# Changing a minibinder against myelin P2 protein

The target was myelin P2 protein: MSNKFLGTWKLVSSENFDEYMKALGVGLATRKLGNLAKPRVIISKKGDIITIRTESPFKNTEISFKLGQEFEETTADNRKTKSTVTLARGSLNQVQKWDGNETTIKRKLVDGKMVVECKMKDVVCTRIYEKV

The starting minibinder was: SLKELIKEVLKLFDELVEAIEESPDISEEYKEFFRKLREELKESSEEEKEALIEVLEEIVKHLLKKVKNAEIREKLQKLEEAIKKFIKEKEKNQ

Computed backbone of the complex, before any changes:
């Protein structure tokens, strides 16, 4: 994995996040809180284990995984998913599966920023982070 | 009544936001979040306020794990108690 993902990232741009959350089945009140939050994302690595921690005033989450190895995840919106993260062409590609549903979260580096694309069904959300 | 409990929760929440705003120990990201949440609550319908208050319990529990400032912790505890009363009263009316 490229060391360029490692570090602390702050949200600076968000498009279609409300629609993405709605597609996930997130209720209105929780979506309002999610839209207000500007989380920090901390990506670290120890050996083969990658940790992605998300911190906000609303909630903190953390996942730790090896690339290509499925793991169980409880998401910020309380879905319990079977998740896998792979690395392809410099992009970290996460798939979450639960109850017959699937969503993807792709993280790539563009001009020193982390561009995160979240897809659920026909909804595409783009969130951009800058390194702090 | 539910209306009175909502008013109490909102009053205690407003007091919490004021304490957060004045604290040098609280990051600007947290201050901005609470400032915007206060605005959202003001503009919400009564039904939306009730839903937001229920989710606010999660925020209060989250902050009680992190915040060490005694004044803010006291306001968080008072707010938590008011939210629990609201939830219990709402359950009785269902």
């Amino acid at each position: 994995m490229s060391n360029k993902f490692l570090g602390t990232w702050k949200l600076v741009s968000s498009e279609n996040f409300d629609e993405y959350m709605k597609a996930l089945g997130v209720g209105l009140a929780t979506r309002k809180l999610g839209n207000l939050a500007k989380p920090r994302v901390i990506i670290s690595k120890k050996g083969d284990i990658i940790t992605i921690r998300t911190e906000s005033p609303f909630k903190n989450t953390e996942i730790s995984f090896k690339l290509g190895q499925e793991f169980e995840e409880t998401t910020a919106d309380n879905r319990k998913t079977k998740s896998t993260v792979t690395l392809a062409r410099g992009s970290l590609n996460q798939v979450q599966k639960w109850d017959g549903n699937e969503t993807t979260i792709k993280r790539k580096l563009v001009d020193g920023k982390m561009v995160v694309e979240c897809k659920m069904k026909d909804v595409v959300c783009t969130r951009i982070y800058e390194k702090v | 009544s539910l209306k009175e409990l909502i008013k109490e929760v909102l009053k205690l929440f407003d007091e919490l936001v004021e304490a957060i705003e004045e604290s040098p120990d609280i990051s600007e990201e947290y201050k901005e979040f609470f400032r915007k949440l206060r605005e959202e609550l003001k503009e919400s319908s009564e039904e939306e306020k009730e839903a937001l208050i229920e989710v606010l319990e999660e925020i209060v529990k989250h902050l009680l794990k992190k915040v060490k400032n005694a004044e803010i912790r006291e306001k968080l505890q008072k707010l938590e108690e008011a939210i629990k009363k609201f939830i219990k009263e709402k359950e009785k009316n269902q």

All structures and binding effects described here were computed, not measured.

## Ala51→Gln

Binder Ala51, in helix 3, only grazed target Ala29. With Ala51→Gln, the binder was predicted to hold the target much as the starting design did.

The glutamine brushed target Leu28 and Ala29, apparently too lightly for its extra length to matter. The change was not kept.

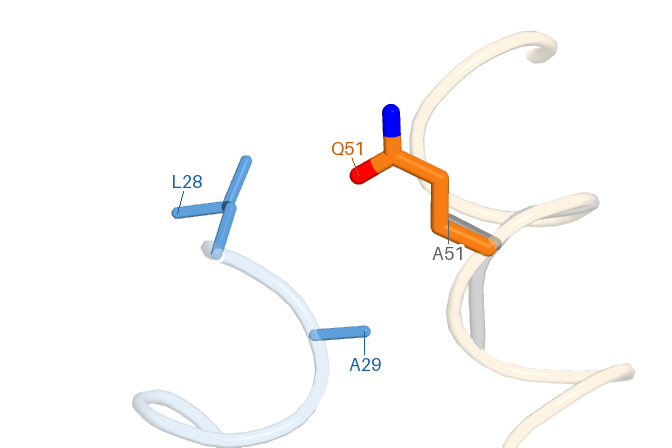
Ala51→Gln beside target Leu28 and Ala29, with the old side chain in gray, the new one in orange and target residues in blue. Dashes in these pictures mark polar contacts in a single prediction; some don't hold up in repeat predictions, and the text doesn't count them.

## Leu52→Met

Binder Leu52, in helix 3, rested against Ala29 and Lys32 on a target helix. Introducing Leu52→Met was neutral for predicted binding.

Methionine reached the same residues, although binder His62 lost contact with target Pro57. One hydrophobic side chain seemed able to replace another here, and leucine stayed.

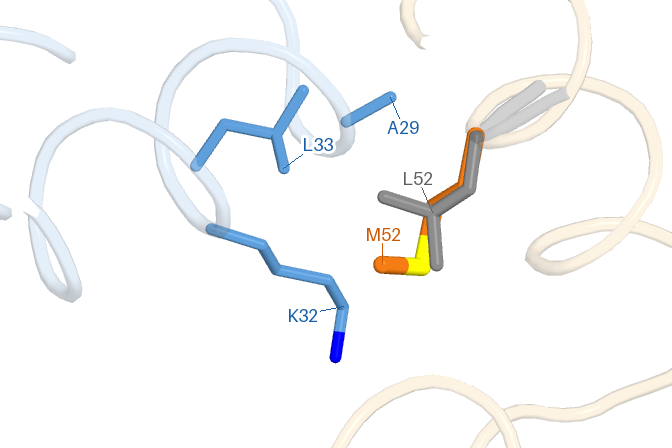
Leu52→Met with target Ala29, Lys32 and Leu33.

## Phe33→Tyr, Glu40→Asp and Ala51→Leu

In binder helix 2, Phe33 lay against target Leu36, Ala37 and Pro57, while Glu40 packed and formed a salt bridge with target Lys32. Binder Ala51 grazed target Ala29. Together, these changes made for a far looser predicted binder than the starting design and were dropped.

Tyr33 kept the ring's contacts, added target Phe58 and hydrogen-bonded to the backbone of target Leu33. Asp40 lost the salt bridge, and Leu51 still hardly reached the target. Burying a hydroxyl among hydrophobic residues may have been costly, but no change was tested separately.

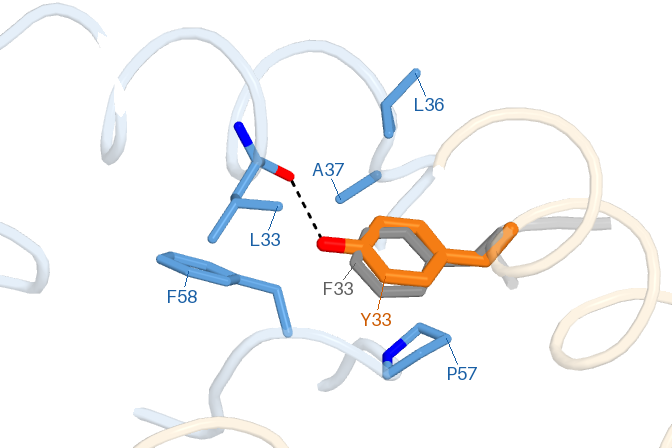
Phe33→Tyr among target Leu33, Leu36, Ala37, Pro57 and Phe58.

## Phe33→Leu, Ala51→Arg and Glu58→Gln

This variant took the binder's Phe33 ring away from target Leu36, Ala37 and Pro57. In binder helix 3, Ala51 had only skimmed target Ala29, as Glu58 had target Phe58, Lys59 and Asn78. With these changes, the complex was expected to form far less readily.

The variant could not be placed reliably on the target, so its contacts were unknown, and it was discarded. Losing the ring was a plausible cause, since the other positions were peripheral, though their changes could have contributed.

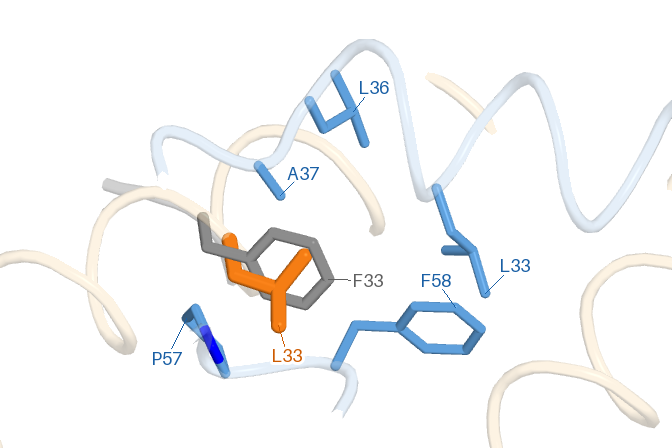
Phe33→Leu, laid onto the earlier design's pose, with target Leu33, Leu36, Ala37, Pro57 and Phe58.

## Tyr30→Ser

Binder Tyr30, in helix 2, leaned on Pro57 in a target loop. On Tyr30→Ser, predicted binding stayed put.

Serine scarcely reached the proline, and binder His62 lost it too, while binder Phe33 picked up target Leu33. The tyrosine ring looked dispensable, but with nothing gained it was retained.

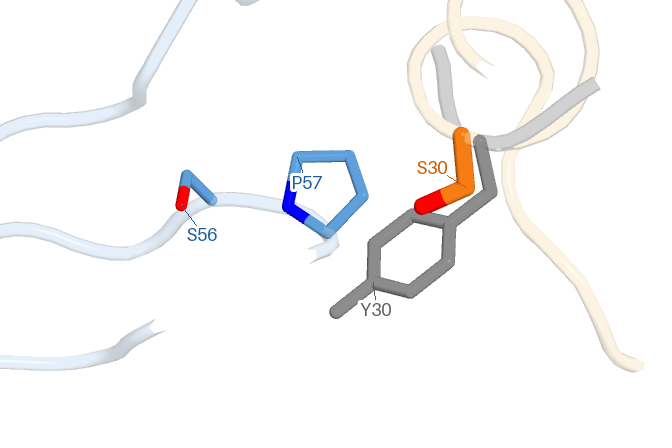
Tyr30→Ser near target Ser56 and Pro57.

## Glu40→Asn

Binder Glu40 lay along target Lys32 and paired with its charge. What Glu40→Asn did to computed binding was essentially nothing.

Asparagine hydrogen-bonded to the same lysine, suggesting that a neutral polar partner could stand in for the salt bridge. Glutamate stayed.

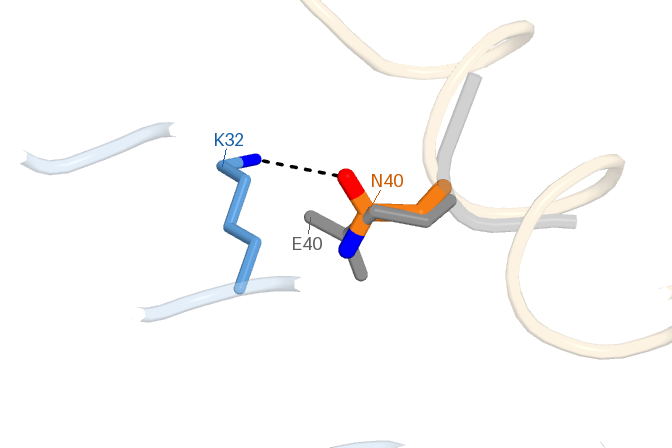
Glu40→Asn with target Lys32.

## Glu29→Asp

Binder Glu29, in helix 2, formed a salt bridge with target Arg40. As for Glu29→Asp, it was predicted to bind about as well as the starting design.

The shorter acid paired with target Lys10 instead, and binder His62 lost its packing against target Pro57. Swapping one salt bridge for another was probably an even trade, and the change was not adopted.

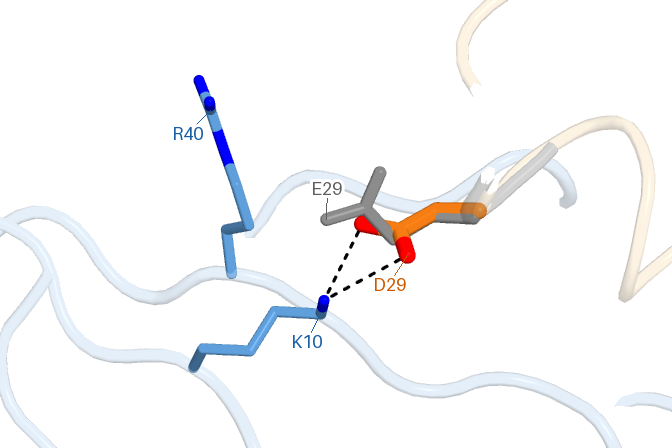
Glu29→Asp with target Lys10 and Arg40.

## His62→Lys

Binder His62, in helix 3, hydrogen-bonded to the backbone of target Ser56 and touched target Pro57, Phe58, Lys59 and Asn60. Introduced here, His62→Lys was a neutral change for modelled binding.

Lysine kept the hydrogen bond but let go of target Pro57 and Phe58. Binder Glu29 and Phe33, respectively, gained contact with those residues, which may have compensated. Histidine stayed.

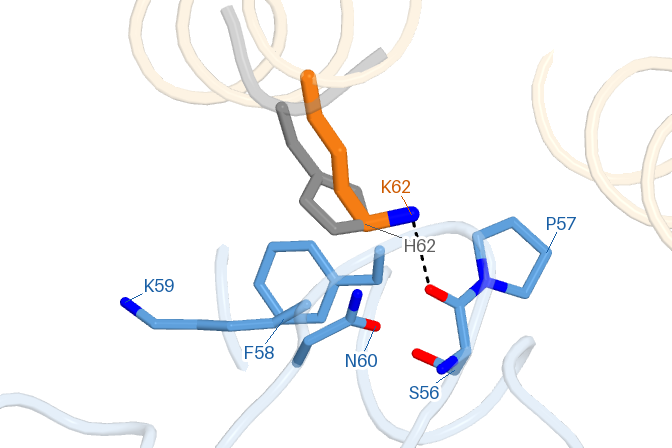
His62→Lys alongside target Ser56 through Asn60.

## Glu29→Asp, Phe34→Tyr and Leu52→Ile

Binder Glu29 paired with target Arg40, binder Phe34 in helix 2 had no lasting target contact, and binder Leu52 met target Ala29 and Lys32. These changes left the binder neither tighter nor looser in the prediction.

Asp29 again switched to target Lys10, and Ile52 kept leucine's partners. Tyr34 packed against target Pro57 and hydrogen-bonded to its backbone, perhaps only repaying the cost of stripping water from those groups. The starting design remained the best design so far.

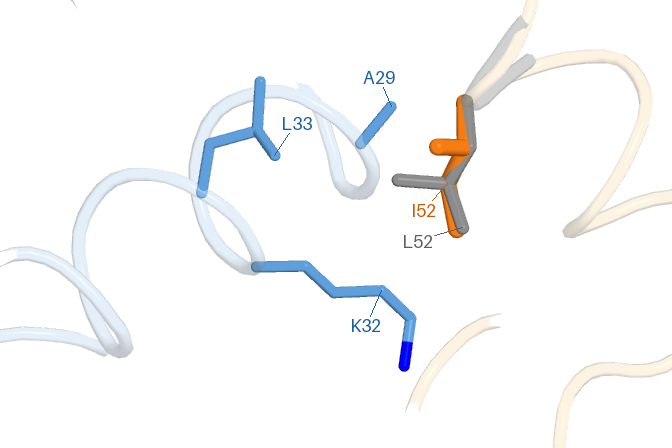
Leu52→Ile with target Ala29, Lys32 and Leu33.

## Glu29→Leu, Lys36→Pro and Leu37→Tyr

All three positions sat in binder helix 2. Glu29 paired with target Arg40, Lys36 rested on target Leu36 near target Lys38, and Leu37 touched target Leu33 and Leu36. Once the binder carried these changes, its complex was predicted to form much less readily.

Leu29 traded the salt bridge for packing against target Arg40, Ser56 and Pro57. Pro36 still met target Leu36, while Tyr37 held only target Leu33. Proline lacks the backbone amide hydrogen that a helix uses, making it a suspect, but the bulky tyrosine or the leucine could also have hurt. None was kept.

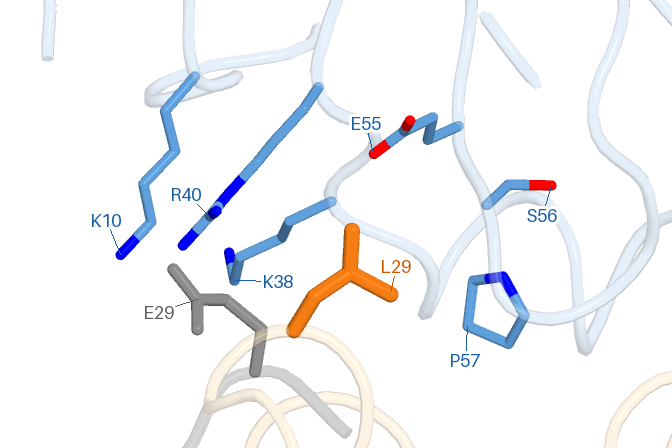
Glu29→Leu with target Lys10, Lys38, Arg40, Glu55, Ser56 and Pro57.

## Leu37→Val

Binder Leu37, which lay against Leu33 and Leu36 of the target helix, was now changed alone. On Leu37→Val, predicted binding went up, and this became the best design so far.

Valine touched only target Leu33, but contacts shifted along binder helix 3. Glu48 left target Leu28 for a salt bridge with target Lys32, Leu52 gained target Leu33 as Ile59 lost it, and Val55 gained target Thr30. The smaller side chain may have let the target helix settle more favorably against the binder.

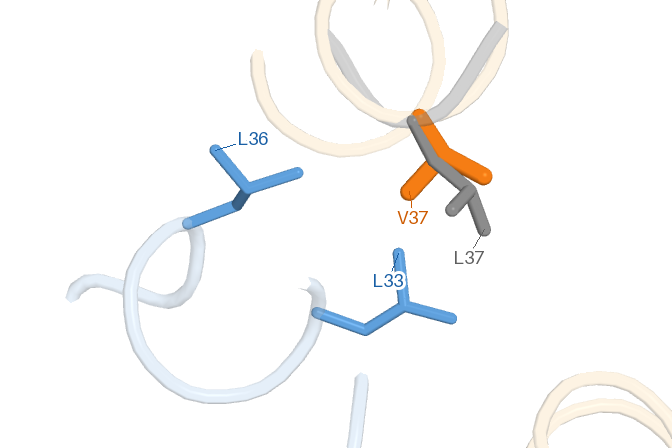
Leu37→Val with target Leu33 and Leu36.

## Glu48→Val

Binder Glu48 now formed a salt bridge with target Lys32. Relative to the best design so far, Glu48→Val did essentially nothing to predicted binding.

Valine packed against the lysine instead. Nonpolar contact with that long side chain may have offset the lost charge pair, which also suggested that this bridge alone did not explain the preceding gain. Glutamate was retained.

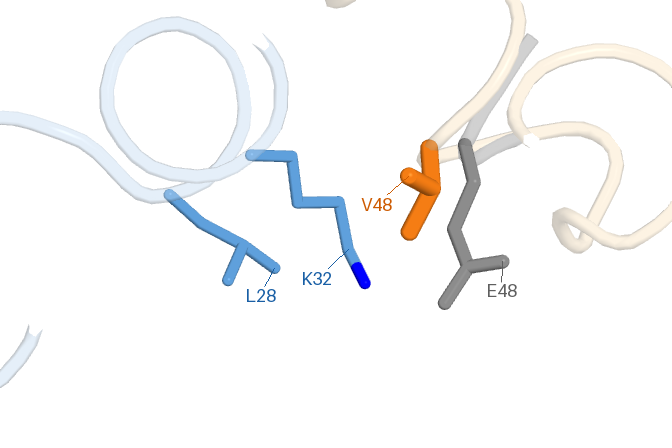
Glu48→Val with target Leu28 and Lys32.

## Tyr30→Val, His62→Trp and Lys66→Gln

In the best design so far, binder Tyr30 touched target Ser56 and Pro57, and binder His62 spanned target Ser56 through Asn60. Binder Lys66, in helix 3, grazed target Asn60. With these changes, the binder was predicted to hold the target more loosely, so they were dropped.

Val30 made no steady contact, and Gln66 remained marginal. Trp62 kept the backbone hydrogen bond, covered the loop and hydrogen-bonded to target Asn60. The contacts did not readily explain the loss, especially as serine had been tolerated at binder position 30.

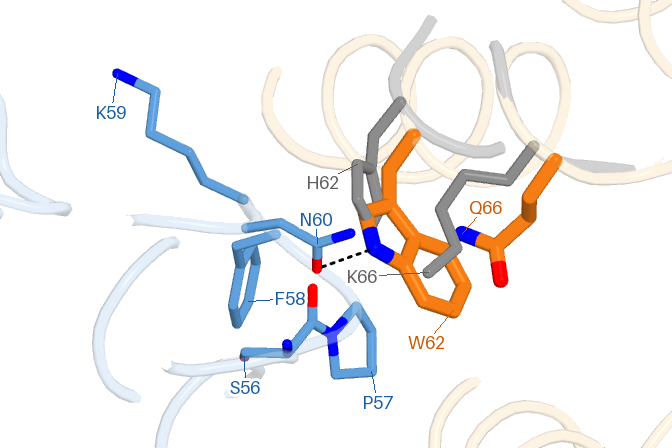
His62→Trp and Lys66→Gln alongside target Ser56 through Asn60.

## Tyr30→Leu, Lys36→Arg and Ile59→Leu

Binder Tyr30 met target Ser56 and Pro57, and binder Lys36 lay on target Leu36, close to the like charge of target Lys38. Binder Ile59, in helix 3, touched target Phe58. Introduced together, these changes were a setback for predicted binding and were not kept.

Leu30 retained target Pro57, and Leu59 retained target Phe58. Arg36 added a hydrogen bond to the backbone of target Leu36 but stayed near the positive charge. Binder Glu32 and Glu48 lost their respective salt bridges to target Lys38 and Lys32, which may have mattered, though no single change could be blamed.

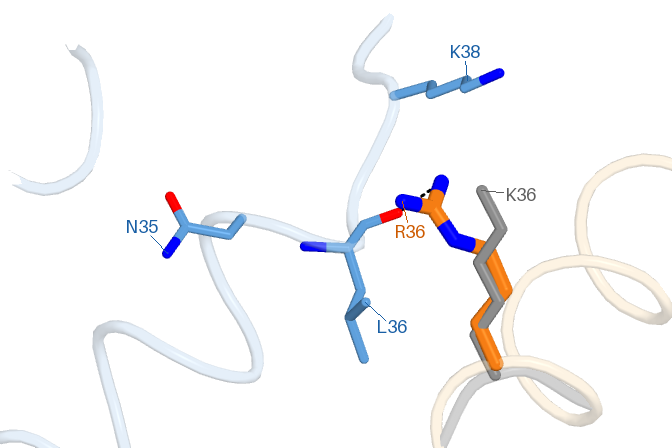
Lys36→Arg with target Asn35, Leu36 and Lys38.

## Glu48→Asp

This change shortened binder Glu48, a salt-bridge partner of target Lys32. Glu48→Asp was expected to make the binder neither tighter nor looser than the best design so far.

Aspartate preserved the bridge, probably because the flexible lysine could accommodate the shorter reach. Glutamate again stayed.

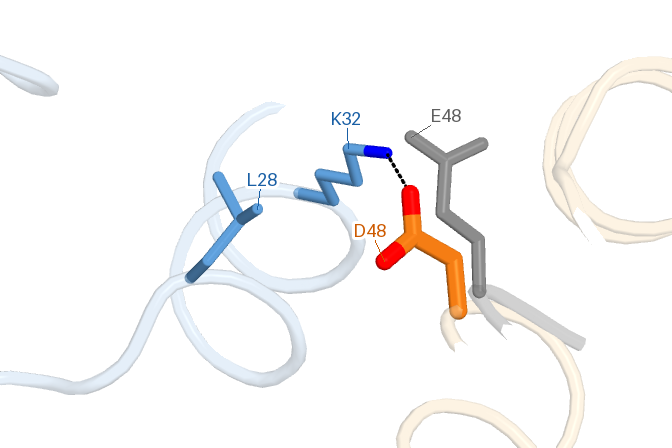
Glu48→Asp with target Leu28 and Lys32.

## Glu29→Asn, Val55→Leu and His62→Gln

Binder Glu29 paired with target Arg40. In binder helix 3, Val55 touched target Ala29, Thr30, Leu33 and Phe58, while His62 lay along target Ser56 through Asn60. With these changes, the complex was predicted to form more readily, and all three joined Val37 in the best design so far.

Asn29 exchanged the salt bridge for a hydrogen bond to the backbone of target Lys38. Leu55 kept target Ala29, Thr30 and Leu33, while Gln62 only skimmed target Phe58, Lys59 and Asn60. Leucine may have fitted the target helix more snugly, or the new hydrogen bond may have helped, but their effects were not separated.

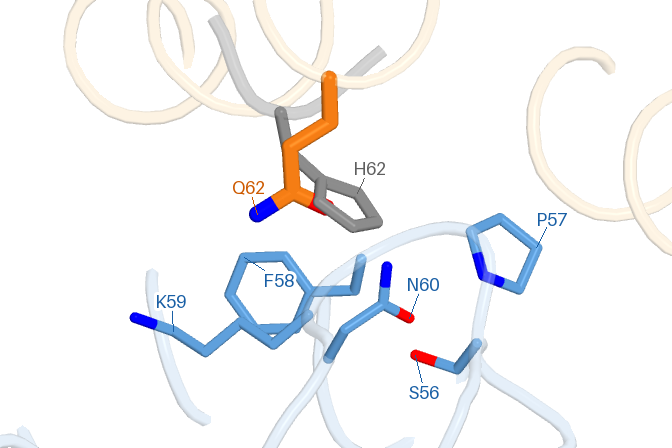
His62→Gln alongside target Ser56 through Asn60.

## Leu55→Tyr

The binder's new Leu55 sat against target Ala29, Thr30 and Leu33. On Leu55→Tyr, predicted binding went down, so leucine stayed.

Tyrosine kept target Thr30 and Leu33 but exchanged target Ala29 for Phe58. Elsewhere, binder Glu58 gained a salt bridge with target Lys59, and binder Gln62 packed against target Asn60. Despite those additions, the rigid, polar-tipped ring probably suited this spot less well than an aliphatic side chain.

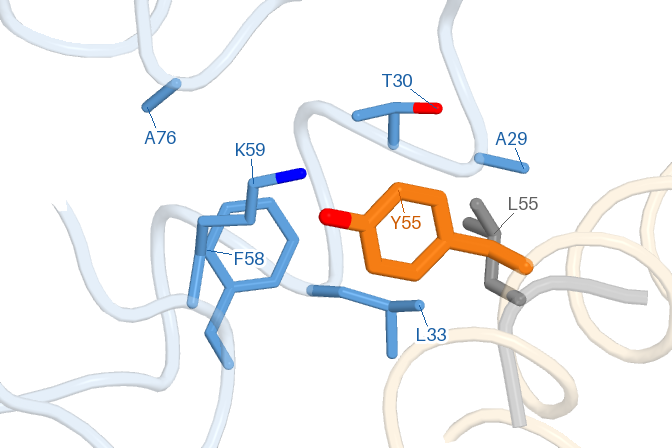
Leu55→Tyr with target Ala29, Thr30, Leu33, Phe58, Lys59 and Ala76.

## Asp25→Thr, Glu28→Gln and Lys36→Gly

Binder Asp25, in a loop, and Glu28, in helix 2, had no persistent target contact. Binder Lys36 rested on target Leu36 near target Lys38. What this variant did to predicted binding was essentially nothing, and it was not carried forward.

Thr25 and Gln28 stayed off the interface, and Gly36 hardly reached target Leu36. Binder Phe33 gained target Leu33, and binder Ser44 hydrogen-bonded to target Lys32. These contacts and reduced charge repulsion may have balanced the lost packing.

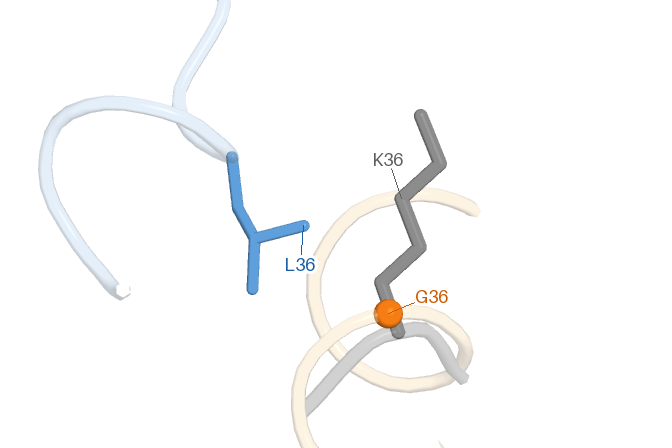
Lys36→Gly with target Leu36.

## The resulting design

The best design overall carried Glu29→Asn, Leu37→Val, Val55→Leu and His62→Gln. It had a confidently modelled interface and was predicted to bind better than the starting design.

Its sequence was: SLKELIKEVLKLFDELVEAIEESPDISENYKEFFRKVREELKESSEEEKEALIELLEEIVKQLLKKVKNAEIREKLQKLEEAIKKFIKEKEKNQ

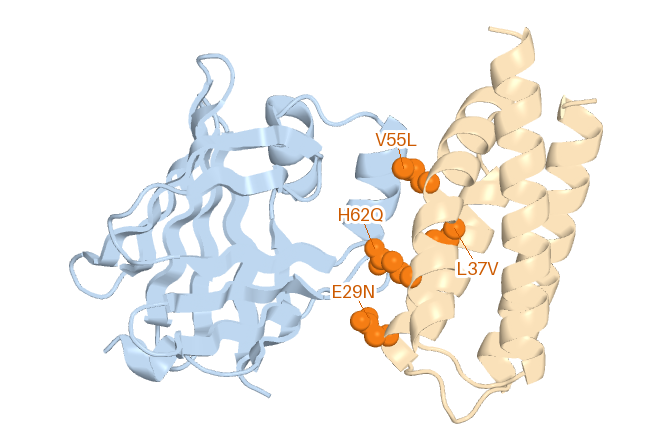
The whole final complex, with the target in pale blue, the binder in pale orange and side chains that differ from the start as orange spheres.

## What this target wanted from a binder

The predictions favored a hydrophobic face against the target's helical Ala29, Thr30, Leu33 and Leu36 and its loop residues Pro57 and Phe58. On the binder, that meant phenylalanine at 33, a compact valine at 37, and aliphatic side chains at 52, 55 and 59. Valine at 37 was the only gain traced to a single change, while position 52 accepted leucine, methionine or isoleucine.

Around that face, the predictions allowed more variety. Binder Glu32 paired with target Lys38, and binder Glu40 and Glu48 with target Lys32, although either of the latter could be replaced by a neutral residue that kept contact. Asparagine at binder position 29 and glutamine at 62 were favored as a set with leucine at 55.

The predictions argued against tyrosine at binder position 55. Less conclusively, because these came in combinations, they also disfavored replacing binder Phe33, combining proline at 36 with tyrosine at 37, and the sets containing tryptophan at 62 or arginine at 36. Overall, they seemed to reward well-sized side chains against the target helix more than added bulk or extra hydrogen bonds.